A methionine on a helix of the target, a protein kinase domain-containing protein from Coemansia guatemalensis, sits at the heart of this binding site. Aliphatic residues lie around it, with polar ones at the rim.

Target sequence: MENTRELIEADILRRVTSHFGQDFVLLDKVYELENIKFGHINRVVHKAQDGDGKIVAIKIIDTMCGRKHRQLALLNNVMNELHTLDLVKDKTSIPVTNILKVVIDDQYIFQVMDFIEGNRLSCVYDSLDKPTLSAIEKQLREYISQLRGVGEDGKTLIHGDLGTYNIMVNGDKVSALIDWEVSREGEEGEELEIVSARAWGDNHKEFIANILR

Starting minibinder: MTFAVFSLGSRKEKAEVFLYLIAKAERVISDDGFLGELNSEEAKREIKQNERFKSLLPKKIARE

Here is the predicted structure of the unmutated complex.
């Protein structure tokens, strides 16, 4: 009879207000990953307005869900994204978000970050005309080429989850590559191997694979 | 309840969030529940990743 989702969402909102103040307002939910087996919201991203009226994004990650190795993986992924965003901003011109504030409580990690204008390429791909897709493709080829030598010891930085669902576009411009949390160093060609091995429904993986060749 | 706040506008606070997360990860690794998972390839991979972040920490603290 208890609505577990409503209780979780109310708890998240209470914590957001406690951490960031009453003037920090959650707006549209832009992403959610629910773990059906546990009735948990593993992570959610909201558009938000901060206390100064600035539009931001807030990523909220449940650190206590699942088995212990999954909890460790979540912490490693947060560290990896923080580290990787610094590397990419320092060594490339690839557009990425800025993480502005991190709050860690007994259940969640809250990441306040710049809001990225535009749409996921996966959502608008089929509506874009050929010149627009070509402009986006050219930008992605340039950005991906910049990942050579960014990794430790001069290795290539592998995004690790490169797909149209992790590319933000605004008109004919790439506005960001997002979700660097599983990035790693590797050899040239490993990103294509990851994309090619993806077994599930990535409708546009050929677009990405073609760029990576 | 553990409660930590980091404004990532300073080099010190960037390094401090990394240090805090490493310490939190080490507590997970030391947990008896984690020890029961040590045979999984997933757990071994995540321990190795945590060791990598620990090795990066001196560079994040150092002045440029």
């Amino acid at each position: 009879m208890e609505n577990t989702r409503e209780l979780i969402e109310a708890d998240i909102l209470r914590r957001v207000t406690s951490h960031f103040g009453q003037d920090f307002v959650l707006l549209d939910k832009v992403y959610e990953l629910e773990n059906i087996k546990f009735g948990h919201i593993n992570r959610v991203v909201h558009k938000a307005q901060d206390g100064d009226g600035k539009i931001v994004a807030i990523k909220i990650i449940d650190t206590m869900c699942g088995r212990k190795h999954r909890q460790l993986a979540l912490l490693n992924n947060v560290m990896n994204e923080l580290h990787t965003l610094d590397l990419v901003k320092d060594k490339t011109s690839i557009p990425v978000t800025n993480i502005l504030k991190v709050v860690i409580d007994d259940q969640y990690i809250f990441q306040v970050m710049d809001f990225i204008e535009g749409n996921r390429l996966s959502c608008v791909y089929d509506s874009l005309d050929k010149p627009t897709l070509s402009a986006i493709e050219k930008q992605l080829r340039e950005y991906i080429s910049q990942l050579r030598g960014v990794g430790e010891d001069g290795k290539t930085l592998i995004h690790g989850d490169l797909g149209t669902y992790n590319i933000m576009v605004n008109g004919d411009k790439v506005s960001a590559l997002i979700d660097w949390e599983v990035s790693r160093e590797g050899e040239e060609g490993e990103e294509l191997e990851i994309v090619s091995a993806r077994a599930w429904g990535d409708n546009h993986k050929e677009f990405i694979a073609n760029i990576l060749r | 309840m553990t409660f930590a706040v980091f404004s990532l506008g300073s080099r010190k606070e960037k390094a401090e969030v990394f240090l805090y997360l490493i310490a939190k990860a080490e507590r997970v690794i030391s947990d008896d529940g984690f020890l029961g998972e040590l045979n999984s390839e997933e757990a071994k991979r995540e321990i190795k990743q945590n060791e990598r972040f620990k090795s990066l920490l001196p560079k994040k603290i150092a002045r440029e």

Every structure and binding effect described here comes from computation, not laboratory testing. The binder has 64 residues, so higher numbers always belong to the target, and all mutations are in the binder. Its first helix covers that methionine, M79, and its N-terminal loop pairs with the target strand L100 to I104. Each candidate is built on the template, the best design so far.

## Candidate 1: L8V+I22V+E37D

Binder L8 packs against target I99, L100 and V102, I22 grazes M79, and E37 forms a salt bridge to R67 and hydrogen bonds to K68 and H69. The mutations severely compromise predicted affinity. No reliable pose emerges; all three side chains shorten, so lost reach is a plausible cause.

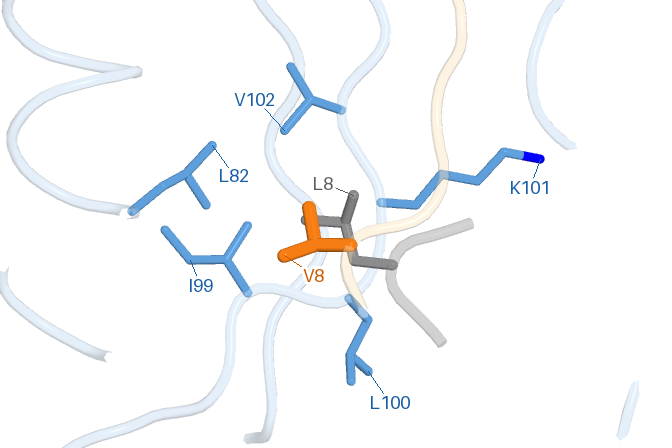
L8V near target I99, L100 and V102, with the old side chain gray, the new one orange and target residues blue. In every panel, a dashed line is a polar contact in that particular model; the text follows the consensus of the predictions, so the two can differ.

## Candidate 2: F3W+I22L+F53M

Binder F3 rests on the target's H19 and D105, I22 skims M79, and F53 covers N76, M79 and N80. Carrying these mutations, the design is probably a stronger binder, and it becomes the template.

W3 reaches D106 and makes a backbone hydrogen bond to I104, L22 packs on M79, and M53 keeps M79 and N80. Binder N50 and R52 gain hydrogen bonds to N76 and N80, while two contacts with H83 go. A broader ring and a closer fit around M79 may both help, though neither is isolated.

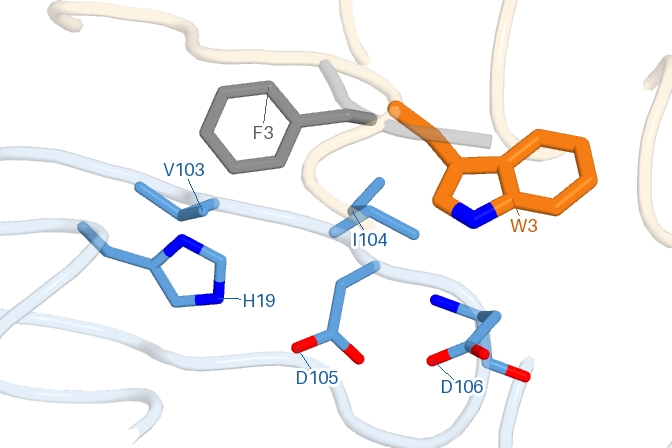
F3W beside target H19, I104, D105 and D106.

## Candidate 3: A4Q+V17F+E46S

Binder A4 hydrogen-bonds through its backbone to target I104, V17 touches V102, and E46 lies on L72 and A73 and bonds to N76. Think of this set as a predicted upgrade to binding; all three mutations join the template.

F17 spans V78 and V102, plausibly filling hydrophobic space between the target's helix and strand. S46 keeps the packing and the backbone bond to N76, suggesting glutamate's length is unnecessary. Q4 only brushes the strand, and binder L8 and Y20 lose some packing.

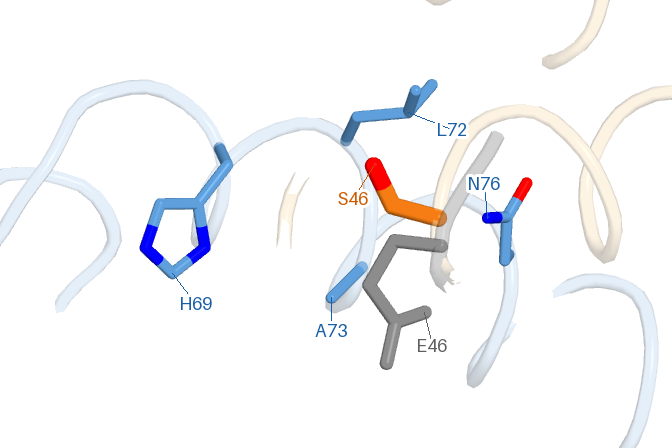
E46S among target H69, L72, A73 and N76.

## Candidate 4: K14F+Q49D+R52H

Binder K14 forms a salt bridge with target D86, Q49 packs on N76, and R52 hydrogen-bonds to N80 and the S183 backbone. These mutations are expected to lower affinity sharply. The binder has no dependable placement, perhaps because two long cationic side chains give way to rings that cannot reproduce their polar contacts.

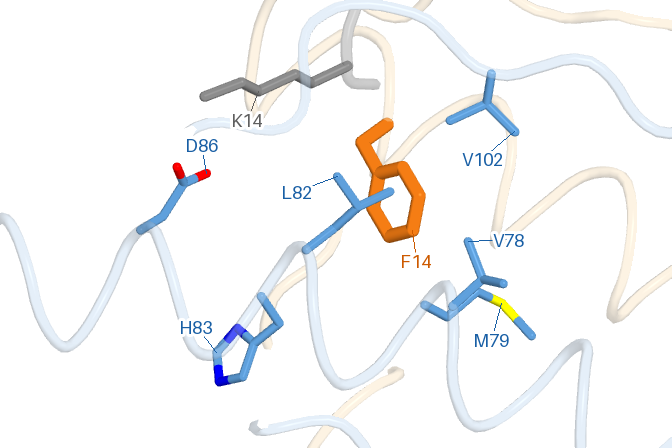
K14F overlaid on the template's pose, near target L82, H83 and D86.

## Candidate 5: D32S+E42D+Q49D

Binder D32 has no stable target contact, while E42 touches H69 and Q49 touches N76. In the modelling, this combination appears neutral, and the template stays. D42 and D49 keep the same partners and S32 remains free. Since Q49D is tolerated here, suspicion for candidate 4 shifts toward K14F and R52H.

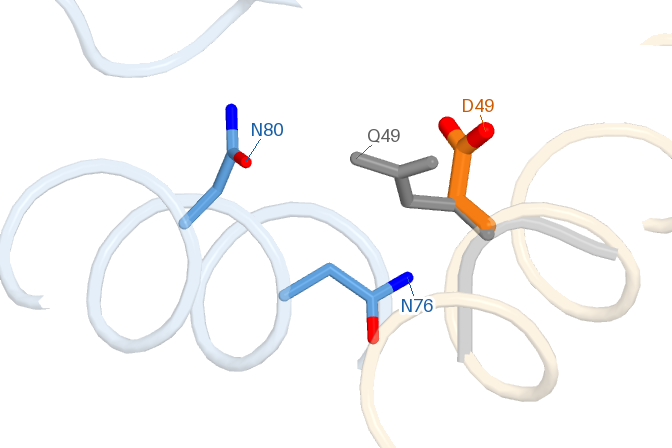
Q49D next to target N76 and N80.

## Candidate 6: K14F+E42N+R52Q

Binder K14 pairs with target D86, E42 leans on H69, and R52 links N80 and S183. The predicted binding verdict: greatly worsened. Again no pose can be trusted. As in candidate 4, K14 and R52 are replaced together, which points to their polar contacts without separating them.

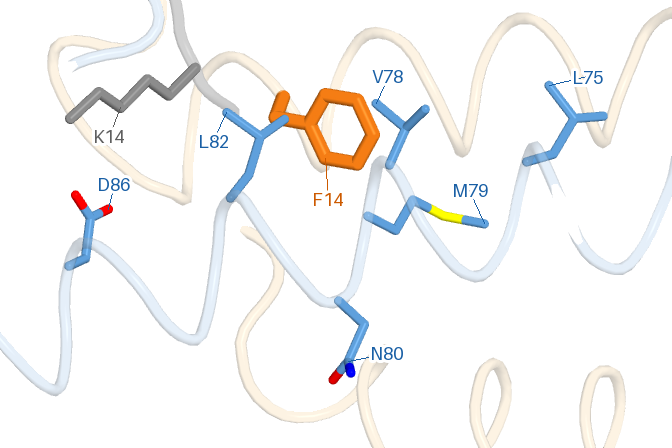
K14F superimposed on the template's pose, with target M79, L82 and D86.

## Candidate 7: F6L+F34M+N50S

Binder F6 bonds to target V102 backbone to backbone, F34 covers K68, H69 and L72, and N50 touches L72 and bonds to N76. The mutations heavily compromise computed affinity.

L6 loses the strand bond, and both M34 and S50 lose L72, although S50 still bonds to N76. Looser strand pairing and a less covered leucine are the likely costs.

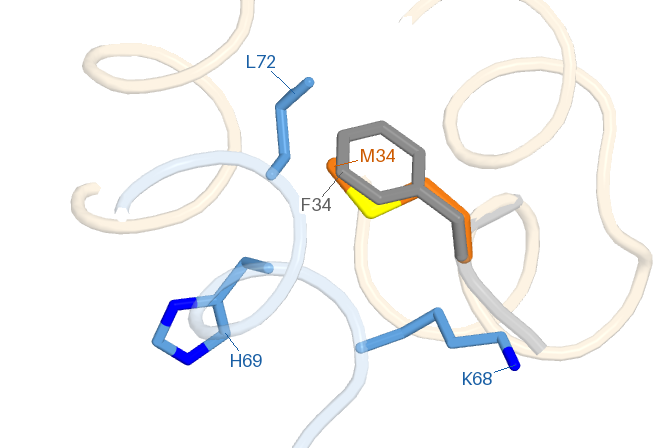
F34M against target K68, H69 and L72.

## Candidate 8: F18Y+D31N+E37G

Binder F18 packs on target M79, D31 forms a salt bridge with K68, and E37 lies along R67 and K68, bonding to the K68 and H69 backbone. With these mutations, the design is probably a weaker binder than the template.

Y18 retains M79, but N31 and G37 hardly reach the target. Removing two carboxylates from beside this basic patch seems the best explanation.

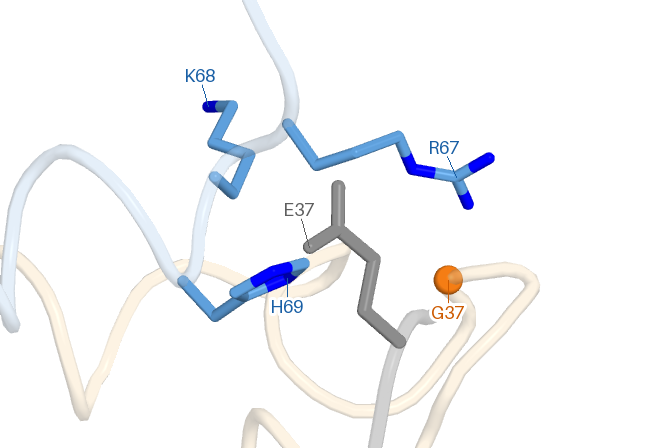
E37G by target R67, K68 and H69.

## Candidate 9: L21V+D31P+L56F

Binder L21 sits on target V78 and M79, D31 pairs with K68, and L56 touches H83. Read this set as a major downgrade to predicted binding.

The pose shifts. V21 trades V78 for L75, P31 loses K68, and F56 stays on H83. A shorter central side chain and a missing salt bridge may together unseat the first helix, whose K24 and I29 also lose contacts.

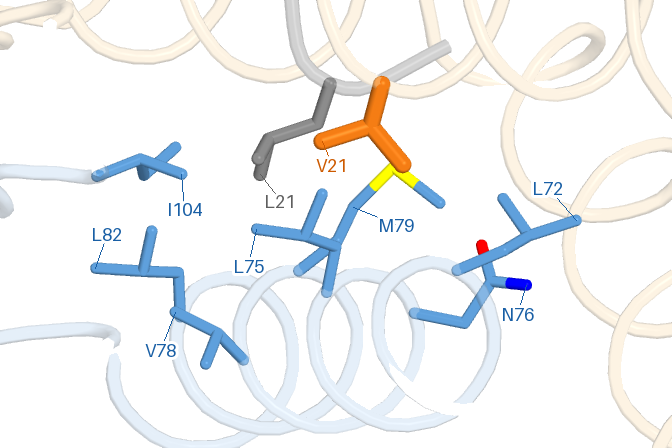
L21V facing target L75, V78 and M79.

## Candidate 10: F18W+A25E+A43M

Binder F18 rests on target M79, A25 lightly touches L72 and L75, and A43 grazes H69. The mutations are expected to reduce affinity steeply. With no credible pose, the cause is uncertain: all three add bulk, and E25 would put a charge against two leucines.

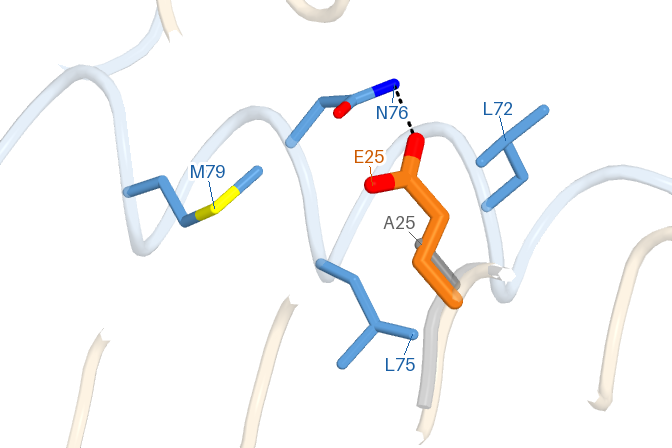
A25E opposite target L72, L75 and M79.

## Candidate 11: F17M+Y20K+S46T

Binder F17 spans target V78 and V102, Y20 skims I104, and S46 meets L72, A73 and N76. By the predictions, this combination appears to compromise binding badly.

T46 keeps serine's contacts, but M17 loses V78, K20 makes no lasting contact, and binder F6 loses its bond to V102. Less aromatic bulk beside the strand may loosen the pairing.

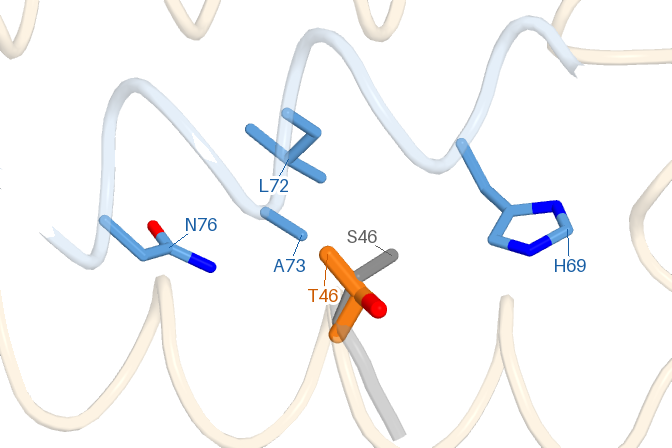
S46T alongside target L72, A73 and N76.

## Candidate 12: D31Q+A43L+R52S

Binder D31 pairs with target K68, A43 just reaches H69, and R52 bonds to N80 and S183. The computed verdict on binding: much worse. No convincing pose forms even with K14 intact. That adds to the case for R52, though the lost acid at 31 or bulk at 43 could also be responsible.

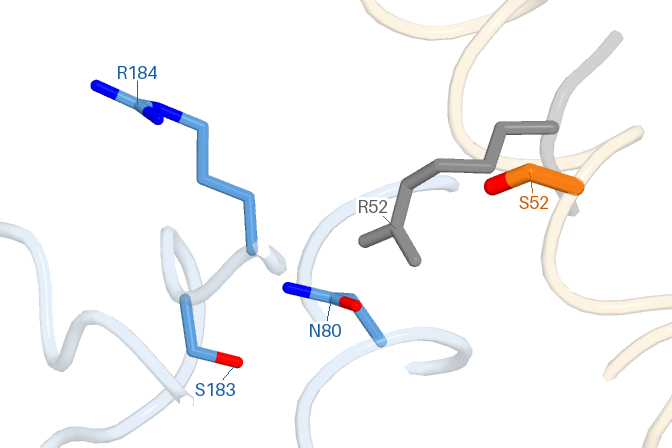
R52S laid over the template's pose, near target N80, S183 and R184.

## Candidate 13: F6M+K14R+V28I

Binder F6 pairs with the target's V102 backbone, K14 with D86, and V28 packs on Q71 and L72. The mutations compromise predicted affinity.

M6 keeps the backbone bond, R14 keeps the salt bridge, and I28 adds L75. Elsewhere, binder F17 loses V78 and L8 moves from I99 to K101 and V102. The contacts do not clearly explain the decline.

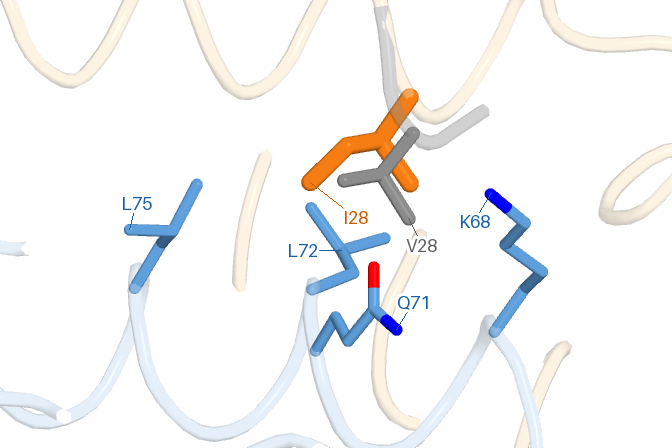
V28I amid target Q71, L72 and L75.

## Candidate 14: F6W+F17M+R52K

Binder F6 bonds to target V102, F17 touches V78 and V102, and R52 reaches N80 and S183. Carrying these mutations, the design is predicted to bind more weakly.

W6 loses the strand bond, M17 again misses V78, and binder W3 loses its packing. K52 finds no steady partner, suggesting that arginine's reach and multiple hydrogen-bond donors matter beyond its charge.

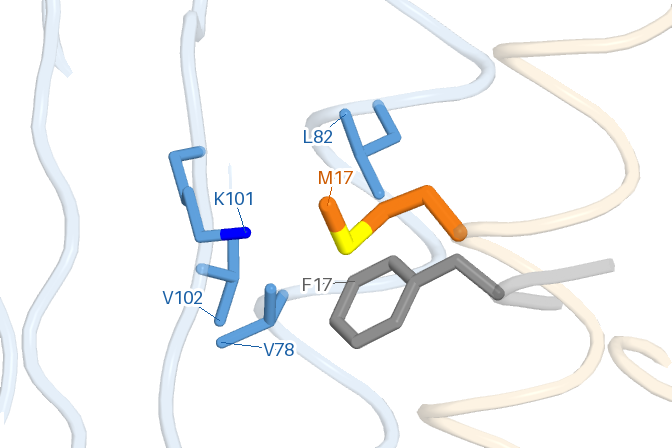
F17M near target V78, K101 and V102.

## Candidate 15: F18Y+N50L+L56F

Binder F18 packs on target M79, N50 touches L72 and bonds to N76, and L56 rests on H83. Think of this set as neutral for predicted binding; the template stays.

Y18 and F56 keep their partners, and L50 holds L72 without the N76 bond, which therefore looks dispensable. The tolerance of F18Y and L56F here also points to their companion mutations in candidates 8 and 9.

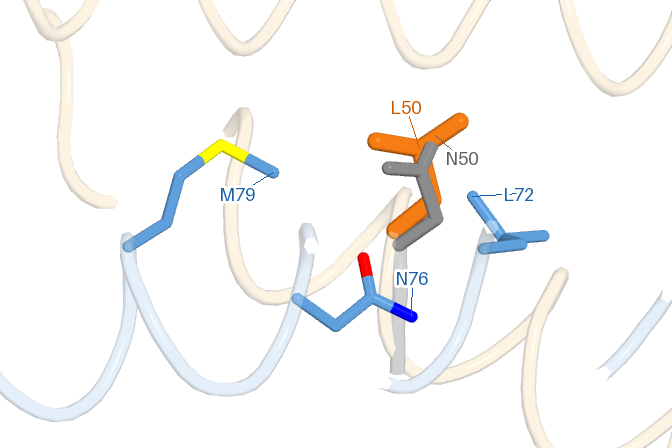
N50L beside target L72, N76 and M79.

## The resulting design

The best design is candidate 3, carrying F3W+A4Q+V17F+I22L+E46S+F53M. It has a confidently modelled interface and is predicted to bind far better than the start.

Final sequence: MTWQVFSLGSRKEKAEFFLYLLAKAERVISDDGFLGELNSEEAKRSIKQNERMKSLLPKKIARE

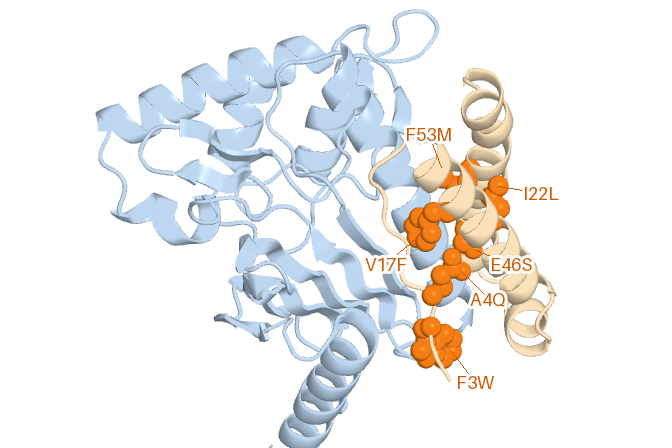
The final complex, target pale blue and binder pale orange, with side chains that differ from the start as orange spheres.

## What the target wants

The predictions favor a hydrophobic center: binder F18, L21, L22 and M53 around target M79, F17 spanning V78 and V102, and V28, I29 and F34 over L72. Along the target strand they favor W3 at the end, with F6 and L8 holding backbone bonds. At the rim they favor K14 facing D86, acidic D31 and E37 beside R67 and K68, and arginine at 52 for N80 and S183.

Binder positions 32, 42, 49, 50 and 56 accept some change, as does 18 with tyrosine. The predictions argue against stripping the rim charges, replacing F6 or F17, shortening L8 or L21, and adding bulk or charge at A25 and A43. Every candidate combines mutations, so each of these preferences remains an inference.